The starting design is a nanobody (VHH) directed at a type II toxin-antitoxin system toxin of the RelE/ParE family, from Bacteroidota. Residues are numbered sequentially along each chain, not by an antibody scheme.

Target: MEVRFRNIYLEKLFQGIEIKKKPLYSEETVIGFKKAIIKIAMADNSVQLRKLKSLHFEALKGNRQGQYSIRVNKKYRLIFTFEQTQIVISEVVMIEELSNHYK

Starting design: QVQLQESGGGLVQAGGSLRLSCAASGNISNIIAMGWYRQAPGKEREFVASIWSFGSTYYADSVKGRFTISRDNAKNTVYLQMNSLKPEDTAVYYCAVIRLSGGRSFNIRRYWGQGTQVTVSS

A model of the two together, with the target as the first chain:
Amino acid sequence: MEVRFRNIYLEKLFQGIEIKKKPLYSEETVIGFKKAIIKIAMADNSVQLRKLKSLHFEALKGNRQGQYSIRVNKKYRLIFTFEQTQIVISEVVMIEELSNHYK
Amino acid sequence: QVQLQESGGGLVQAGGSLRLSCAASGNISNIIAMGWYRQAPGKEREFVASIWSFGSTYYADSVKGRFTISRDNAKNTVYLQMNSLKPEDTAVYYCAVIRLSGGRSFNIRRYWGQGTQVTVSS
Repeated sequence: MEVRFRNIYLEKLFQGIEIKKKPLYSEETVIGFKKAIIKIAMADNSVQLRKLKSLHFEALKGNRQGQYSIRVNKKYRLIFTFEQTQIVISEVVMIEELSNHYK
Repeated sequence: QVQLQESGGGLVQAGGSLRLSCAASGNISNIIAMGWYRQAPGKEREFVASIWSFGSTYYADSVKGRFTISRDNAKNTVYLQMNSLKPEDTAVYYCAVIRLSGGRSFNIRRYWGQGTQVTVSS
């Protein structure tokens, strides 16, 4: 699937472009973030993405209804939406920040 | 425009081996991953294996231990060594690359080869 970014910080982070502010994520989290993006890009559709059990693909609920997440690592999830034929990356958030949205 | 040319397909007996090659040419800048997919008649295309610019490899469970993906960066070529072939491996095998495309907006896109037939007889 084609991937683009709504979040300019994450777009720069993926490309390895210098960011003026303090890093928000550890090197390990950045590696996991890049890996998650490549796995999305290699999937044909959401059905194939769901078959990748290690990604823990989830549709979000409540205030995040219409958003989706996959695992980056033990602490973080990648948040995205489907827009026409594209995956649009919006956030990388801690799992604790998402606990109320699963219900 | 990136162009992908697969080769090495053919007819082989069960238990045999084949090596697929895929050469990338044209606009080969910003390739971050290369891989193989396959499609059997009447089935959906499925992932087989990938190799990423950082050297990481990934395999579908159905081919782990039998197939090996490798890359020659100097030739912009990816290989799939297929050992212990089974009739259920019969498919058209497609090469794919993941490229960063710039310009007006940054996108991550997948590009396809034309495919090569692999037939495994029992």

All structures here are computed, and every change in binding is a prediction rather than a measurement.

The nanobody's CDR3 lies along a target strand, where I108 forms a backbone hydrogen bond with target V3 and rests against target F5 and F14. Beside it, F106 covers target F5, E11, F14 and Q15, while R109 and R110 form salt bridges with target E2 and D44, respectively. On a target helix, M42 is surrounded by the binder's Y37, F47, S50 and I98, and target K35, I38 and K39 lie against W52 of CDR2. Each mutant is built on and compared with the reference, the best design so far, initially this one.

The first mutant, S56R, I108L and R110K, is predicted to bind far worse. It yields no reliable pose, so its contacts cannot be read. In the reference, S56 has no steady partner, whereas I108 and R110 hold the target's V3 strand and D44 loop. Even conservative replacements could disturb that fit, but so could the new arginine.

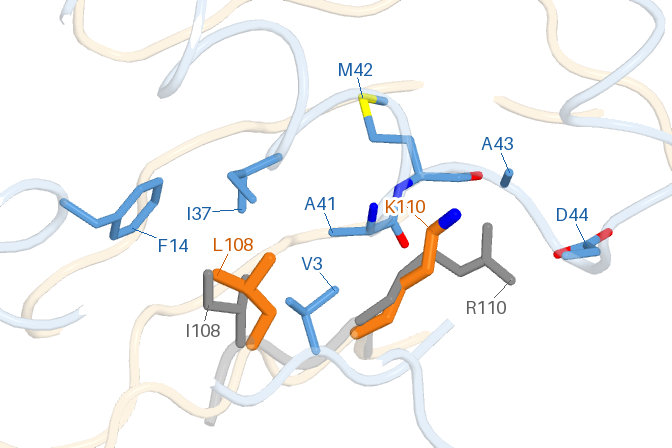
I108L and R110K laid onto the reference pose near target V3, F14, M42 and D44, with old side chains gray, new ones orange and target residues blue. Only one of the repeated predictions is pictured each time, with dashes for its possible hydrogen bonds; the text follows the consensus of the predictions, so the two can differ.

The calculation strongly disfavors I98M, L100M and R109H, again without a trustworthy pose. Flexible methionines replace the branched side chains that met target A41 and M42 (from 98) and F14 (from 100). Histidine, shorter than arginine and mostly neutral, is unlikely to keep the salt bridge to target E2.

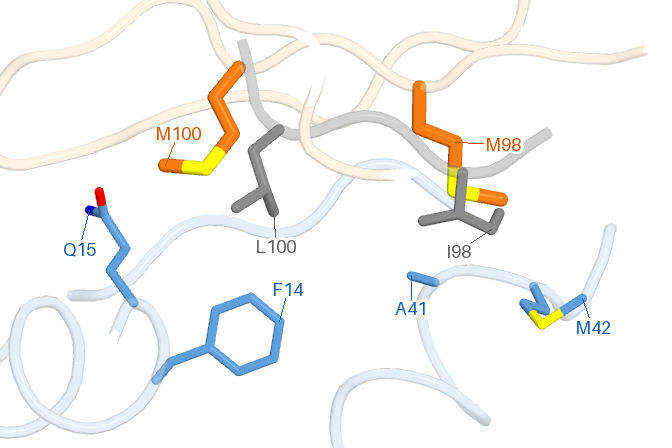
I98M and L100M beside target F14, Q15, A41 and M42.

With S50G, F106N and I108F, predicted binding is also far worse, and the placement is uncertain. Glycine removes the side chain that touched target M42, asparagine gives up a broad aromatic surface, and phenylalanine may be too large for the space by target V3, F5 and F14.

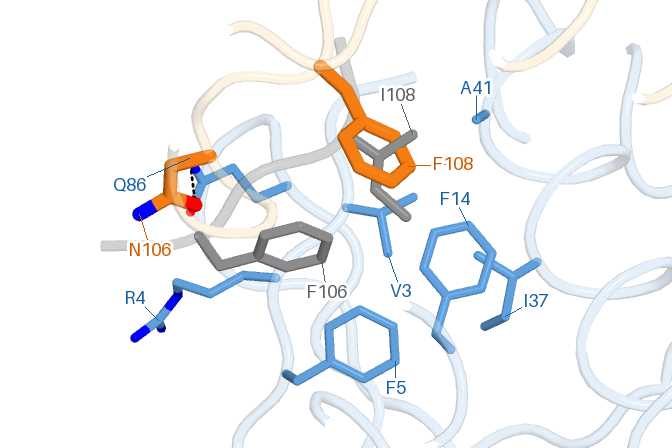
I108F and F106N near target V3, F5, F14 and I37.

The pair W52F and F106T is predicted to bind worse. The smaller ring at 52 keeps target I38 and meets K34, but leaves K35 and K39, whose long side chains suit a broad tryptophan face. T106 hydrogen-bonds to target E11 while giving up F5, F14 and Q15.

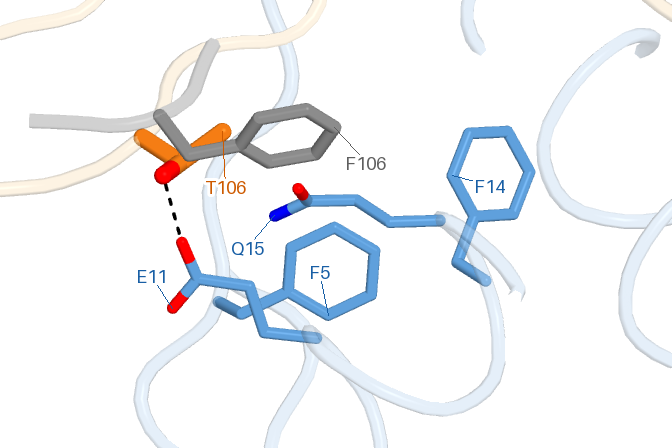
F106T beside target F5, E11, F14 and Q15.

Combining I32L with F106T gives a mutant that is favored by the calculation and becomes the reference. L32, in CDR1, keeps target F14 but loses I38. T106 now touches target F5 and hydrogen-bonds to both E11 and Q15, a sensible match for this polar side of the helix. Since both of these mutants carry T106, the difference between them presumably comes from keeping W52, gaining L32, or both.

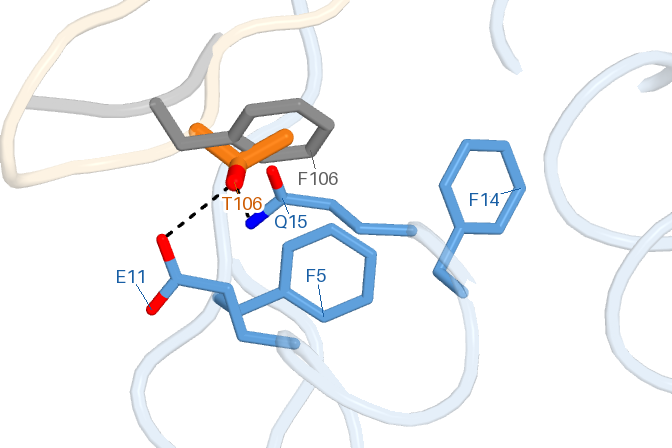
F106T with target F5, E11, F14 and Q15 around it.

W52I, S105N and T106Y together are predicted to bind worse. I52 retains target K35 and I38 but no longer reaches K39 or M42, again suggesting that tryptophan's breadth matters. Y106 lies against target E11 and Q15 without threonine's hydrogen bonds, and N105 loses serine's faint contact with E11.

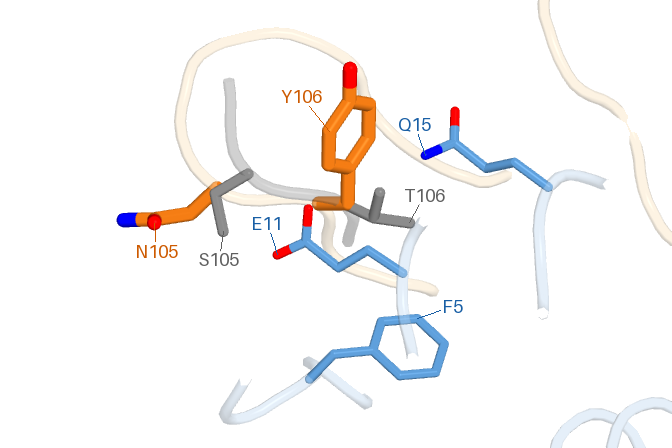
T106Y and S105N near target F5, E11 and Q15.

The mutant L32A, I108V and R109T is strongly disfavored by the calculation. V108 preserves the contacts of isoleucine, so the likelier costs lie elsewhere: A32 is too short to reach target F14, and uncharged T109 only grazes target E2. The framework residue R45 also loses its bonds to target D44 and Q48.

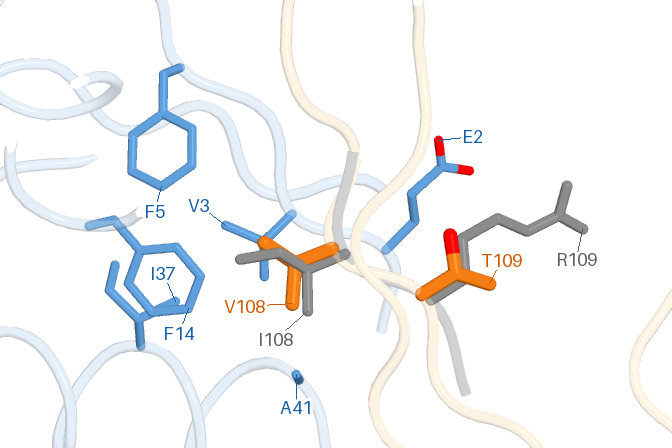
I108V and R109T beside target E2, V3, F5 and F14.

Next come L32N, T106R and I108T, predicted to bind far worse. The pose shifts: T108 loses the backbone bond to target V3, and both it and R106 end up near target Q86. N32 leaves target F14, which W52 and F54 now touch instead. Polar side chains at 32 and 108 probably suit this hydrophobic patch poorly.

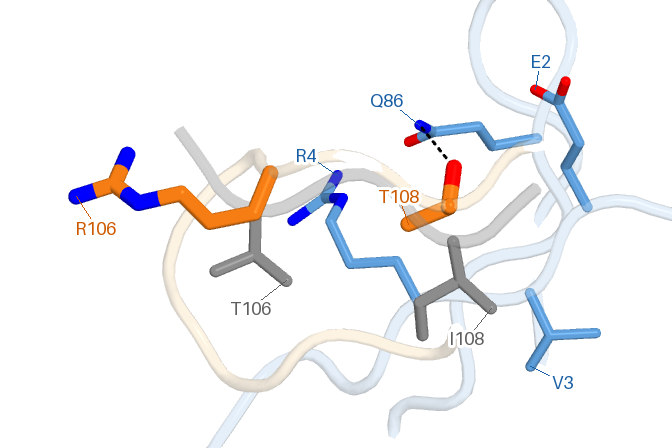
I108T and T106R near target E2, V3, R4 and Q86, with the reference binder laid onto the new pose.

S56P, G102L and N107S are predicted to bind better, and all three are carried forward. L102 adds a contact with target Q15 where glycine had none. S107 stays against target E2 without asparagine's hydrogen bond, and P56 makes no steady contact. Elsewhere L32 regains target I38 and I108 reaches target I37, though T106 and R45 each give up some bonding. Added packing may explain the gain, but no replacement can be credited alone.

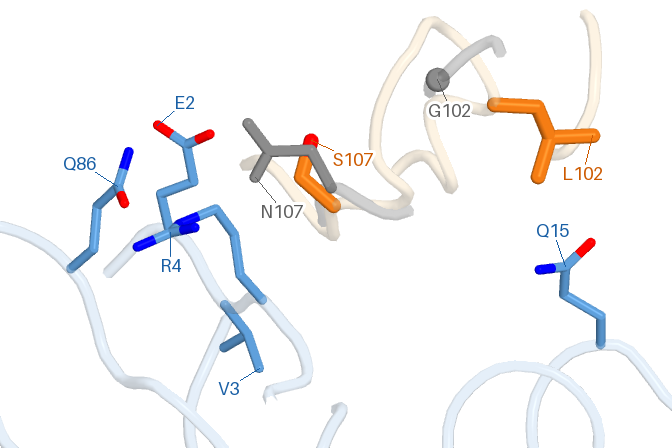
N107S and G102L near target E2, R4 and Q15.

The calculation strongly disfavors T106S, I108V and R110D, and no dependable pose emerges. The first two replacements each trim a methyl group. The third puts a negative charge where arginine paired with target D44, making repulsion the most plausible cause.

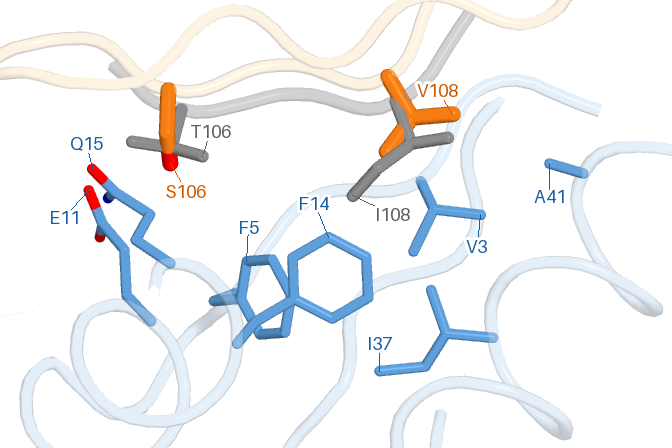
I108V and T106S laid onto the reference pose by target V3, F5, E11 and F14.

For L102A, S107D and I108V, the prediction is worse binding. D107 gains a salt bridge with target R4 but sits close to the like charge of target E2, which may cancel the benefit. A102 only brushes target Q15, and V108 keeps its backbone bond while losing side-chain contact with target V3 and F5.

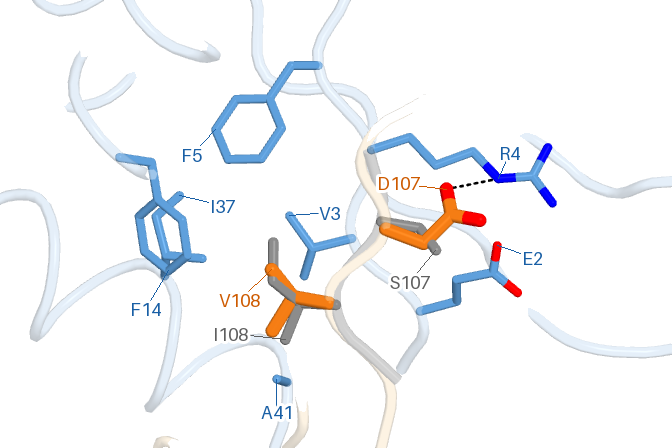
I108V and S107D beside target E2, V3, R4, F5 and F14.

I98V with R110W is predicted to bind far worse and cannot be placed with confidence. Valine shortens the side chain that met target A41 and M42. Tryptophan is bulky and cannot form a salt bridge, so this result is consistent with target D44 needing a positive partner.

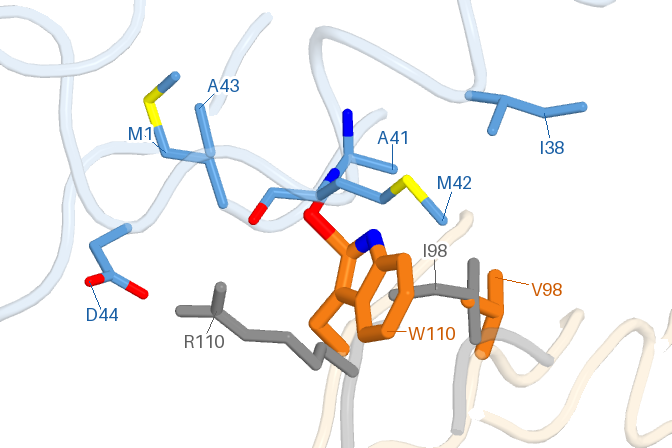
R110W and I98V near target A41, M42, A43 and D44.

The mutant S101D, S105R and T106A is favored by the calculation and becomes the reference. Where S105 merely grazed target R4, R105 forms a salt bridge with target E11, hydrogen-bonds to the backbone of F5 and lies against I8. A106 lacks threonine's hydroxyl but bonds to target E11 through the backbone, and D101 has no steady partner. Arginine seems to take over the polar work at E11, perhaps helped by its smaller neighbor, though these effects are not separated.

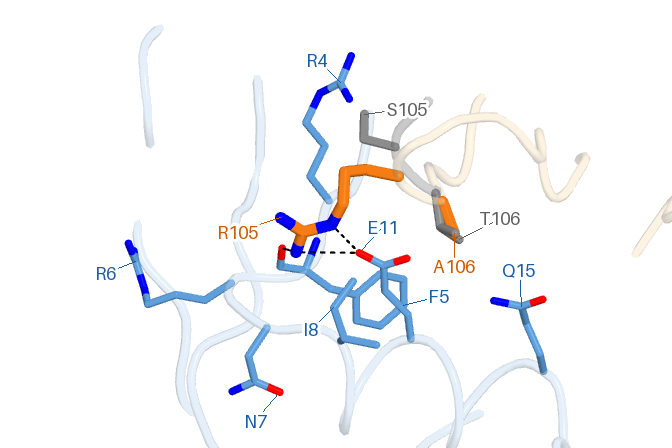
T106A and S105R beside target F5, I8, E11 and Q15.

With L32I, R105H and I108M, the design is predicted to bind far worse. H105 keeps none of arginine's contacts, and I32 loses target I38. M108 retains the backbone bond and touches more of the hydrophobic patch, but W52 slips off target K35 and K39. Extra contact at one position evidently need not mean a better overall fit.

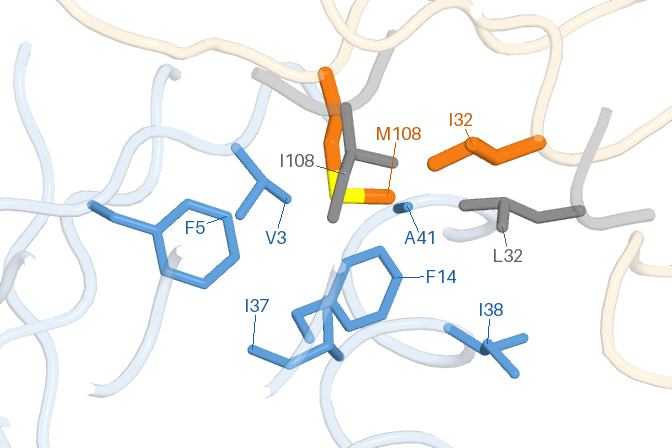
I108M and L32I among target V3, F5, F14, I37 and I38.

P56I, R105K and I108V leave predicted binding about the same, and the reference stays. V108 reproduces isoleucine's contacts, and I56 only skims target K35. K105 keeps the positive charge but has just faint contact with target R4 and E11. The contacts do not explain why losing arginine's bonds costs so little, and they caution against giving that salt bridge all the earlier credit.

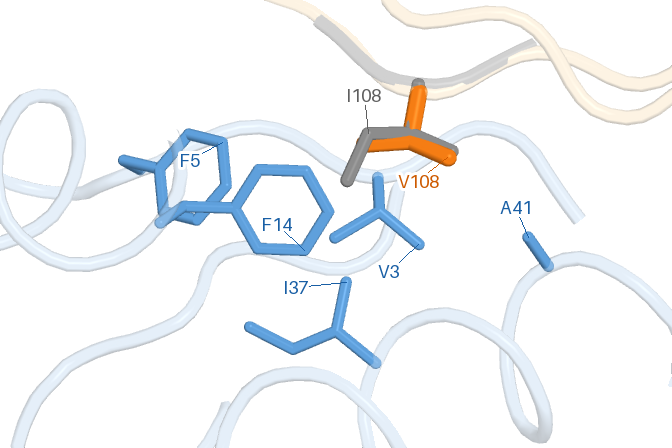
I108V beside target V3, F5, F14, I37 and A41.

The calculation strongly disfavors S50R, L100I and R109Q. I100 keeps target F14 and Q15, while Q109 touches target E2 without a salt bridge. R50 meets target I38 instead of M42, and the framework's Y37 and R45 lose their bonds to target M42, D44 and Q48. Arginine may be too large for position 50, loosening this side of the interface.

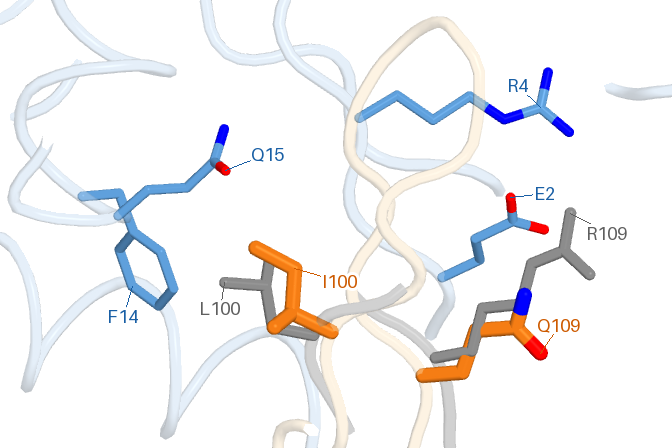
L100I and R109Q near target E2, R4, F14 and Q15.

For L102G, I108V and R110K, predicted binding is essentially unchanged, so the reference is kept. K110 preserves both the salt bridge to target D44 and the hydrogen bond to the M42 backbone. V108 trades target F5 for A41, and G102 gives up what had become a marginal contact with target Q15. Lysine's tolerance here points toward I108L or S56R as the trouble in the first mutant, although the background differs.

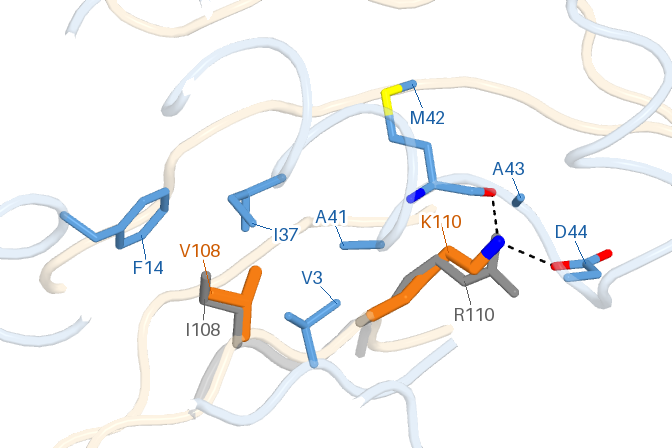
I108V and R110K near target V3, F14, A41, M42 and D44.

L32P, S50V and R109G are predicted to bind far worse. P32 holds target F14 but loses I38, and it may also distort CDR1. V50 no longer contacts target M42, and G109 abandons target E2. Every mutant that removes R109 is strongly disfavored, though each carries other replacements too.

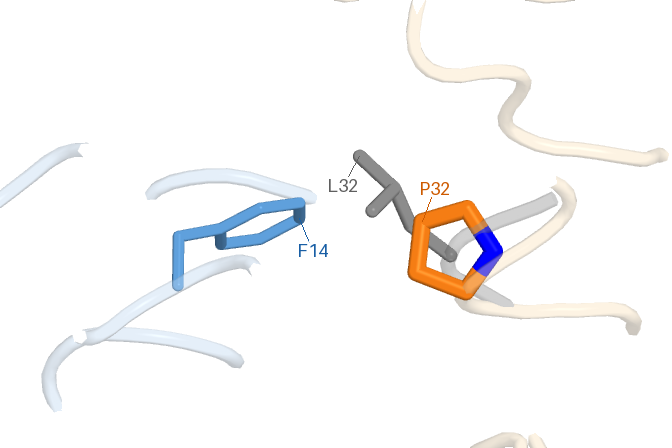
L32P beside target F14, with the reference binder laid onto the new pose.

The best design overall is therefore the reference established by S101D, S105R and T106A. Relative to the start it carries I32L, S56P, S101D, G102L, S105R, F106A and N107S. It is predicted to bind far better, and its interface is modelled with confidence.

Final design: QVQLQESGGGLVQAGGSLRLSCAASGNISNILAMGWYRQAPGKEREFVASIWSFGPTYYADSVKGRFTISRDNAKNTVYLQMNSLKPEDTAVYYCAVIRLDLGRRASIRRYWGQGTQVTVSS

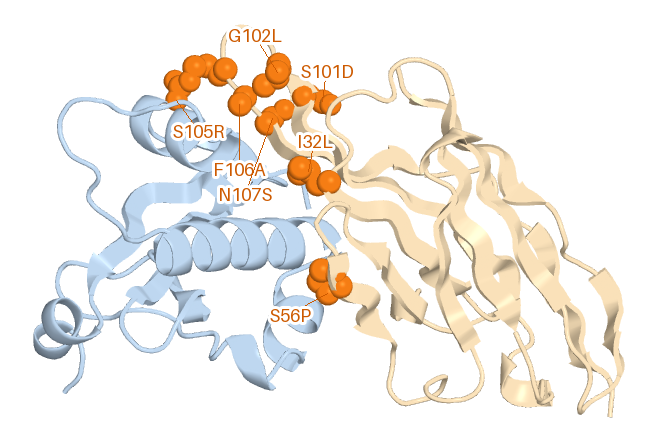
The whole final complex, with the target pale blue, the binder pale orange and the side chains that differ from the start as orange spheres.

On this target, the predictions favor a hydrophobic center bordered by matched charges, with the caveat that replacements were always made in groups. Binder position 108 pairs with the backbone of target V3 and suits isoleucine or valine against target F14. Leucines at binder 32 and 100 complete that patch. Around target I38 and M42, the favored binder keeps the broad W52, a small S50, I98 and the framework's Y37 and F47, with R45 reaching target D44 and Q48.

At the edges, the calculation favors arginine at binder 109 for target E2, and arginine or lysine at binder 110 for target D44. Near target E11, it prefers arginine or lysine at binder 105, with a small residue at 106. The changes to avoid, as predicted, are removing the positive charge at 109 or 110, shrinking W52, enlarging S50, placing polar residues at 32 or 108, and putting an acid at 107 beside target E2.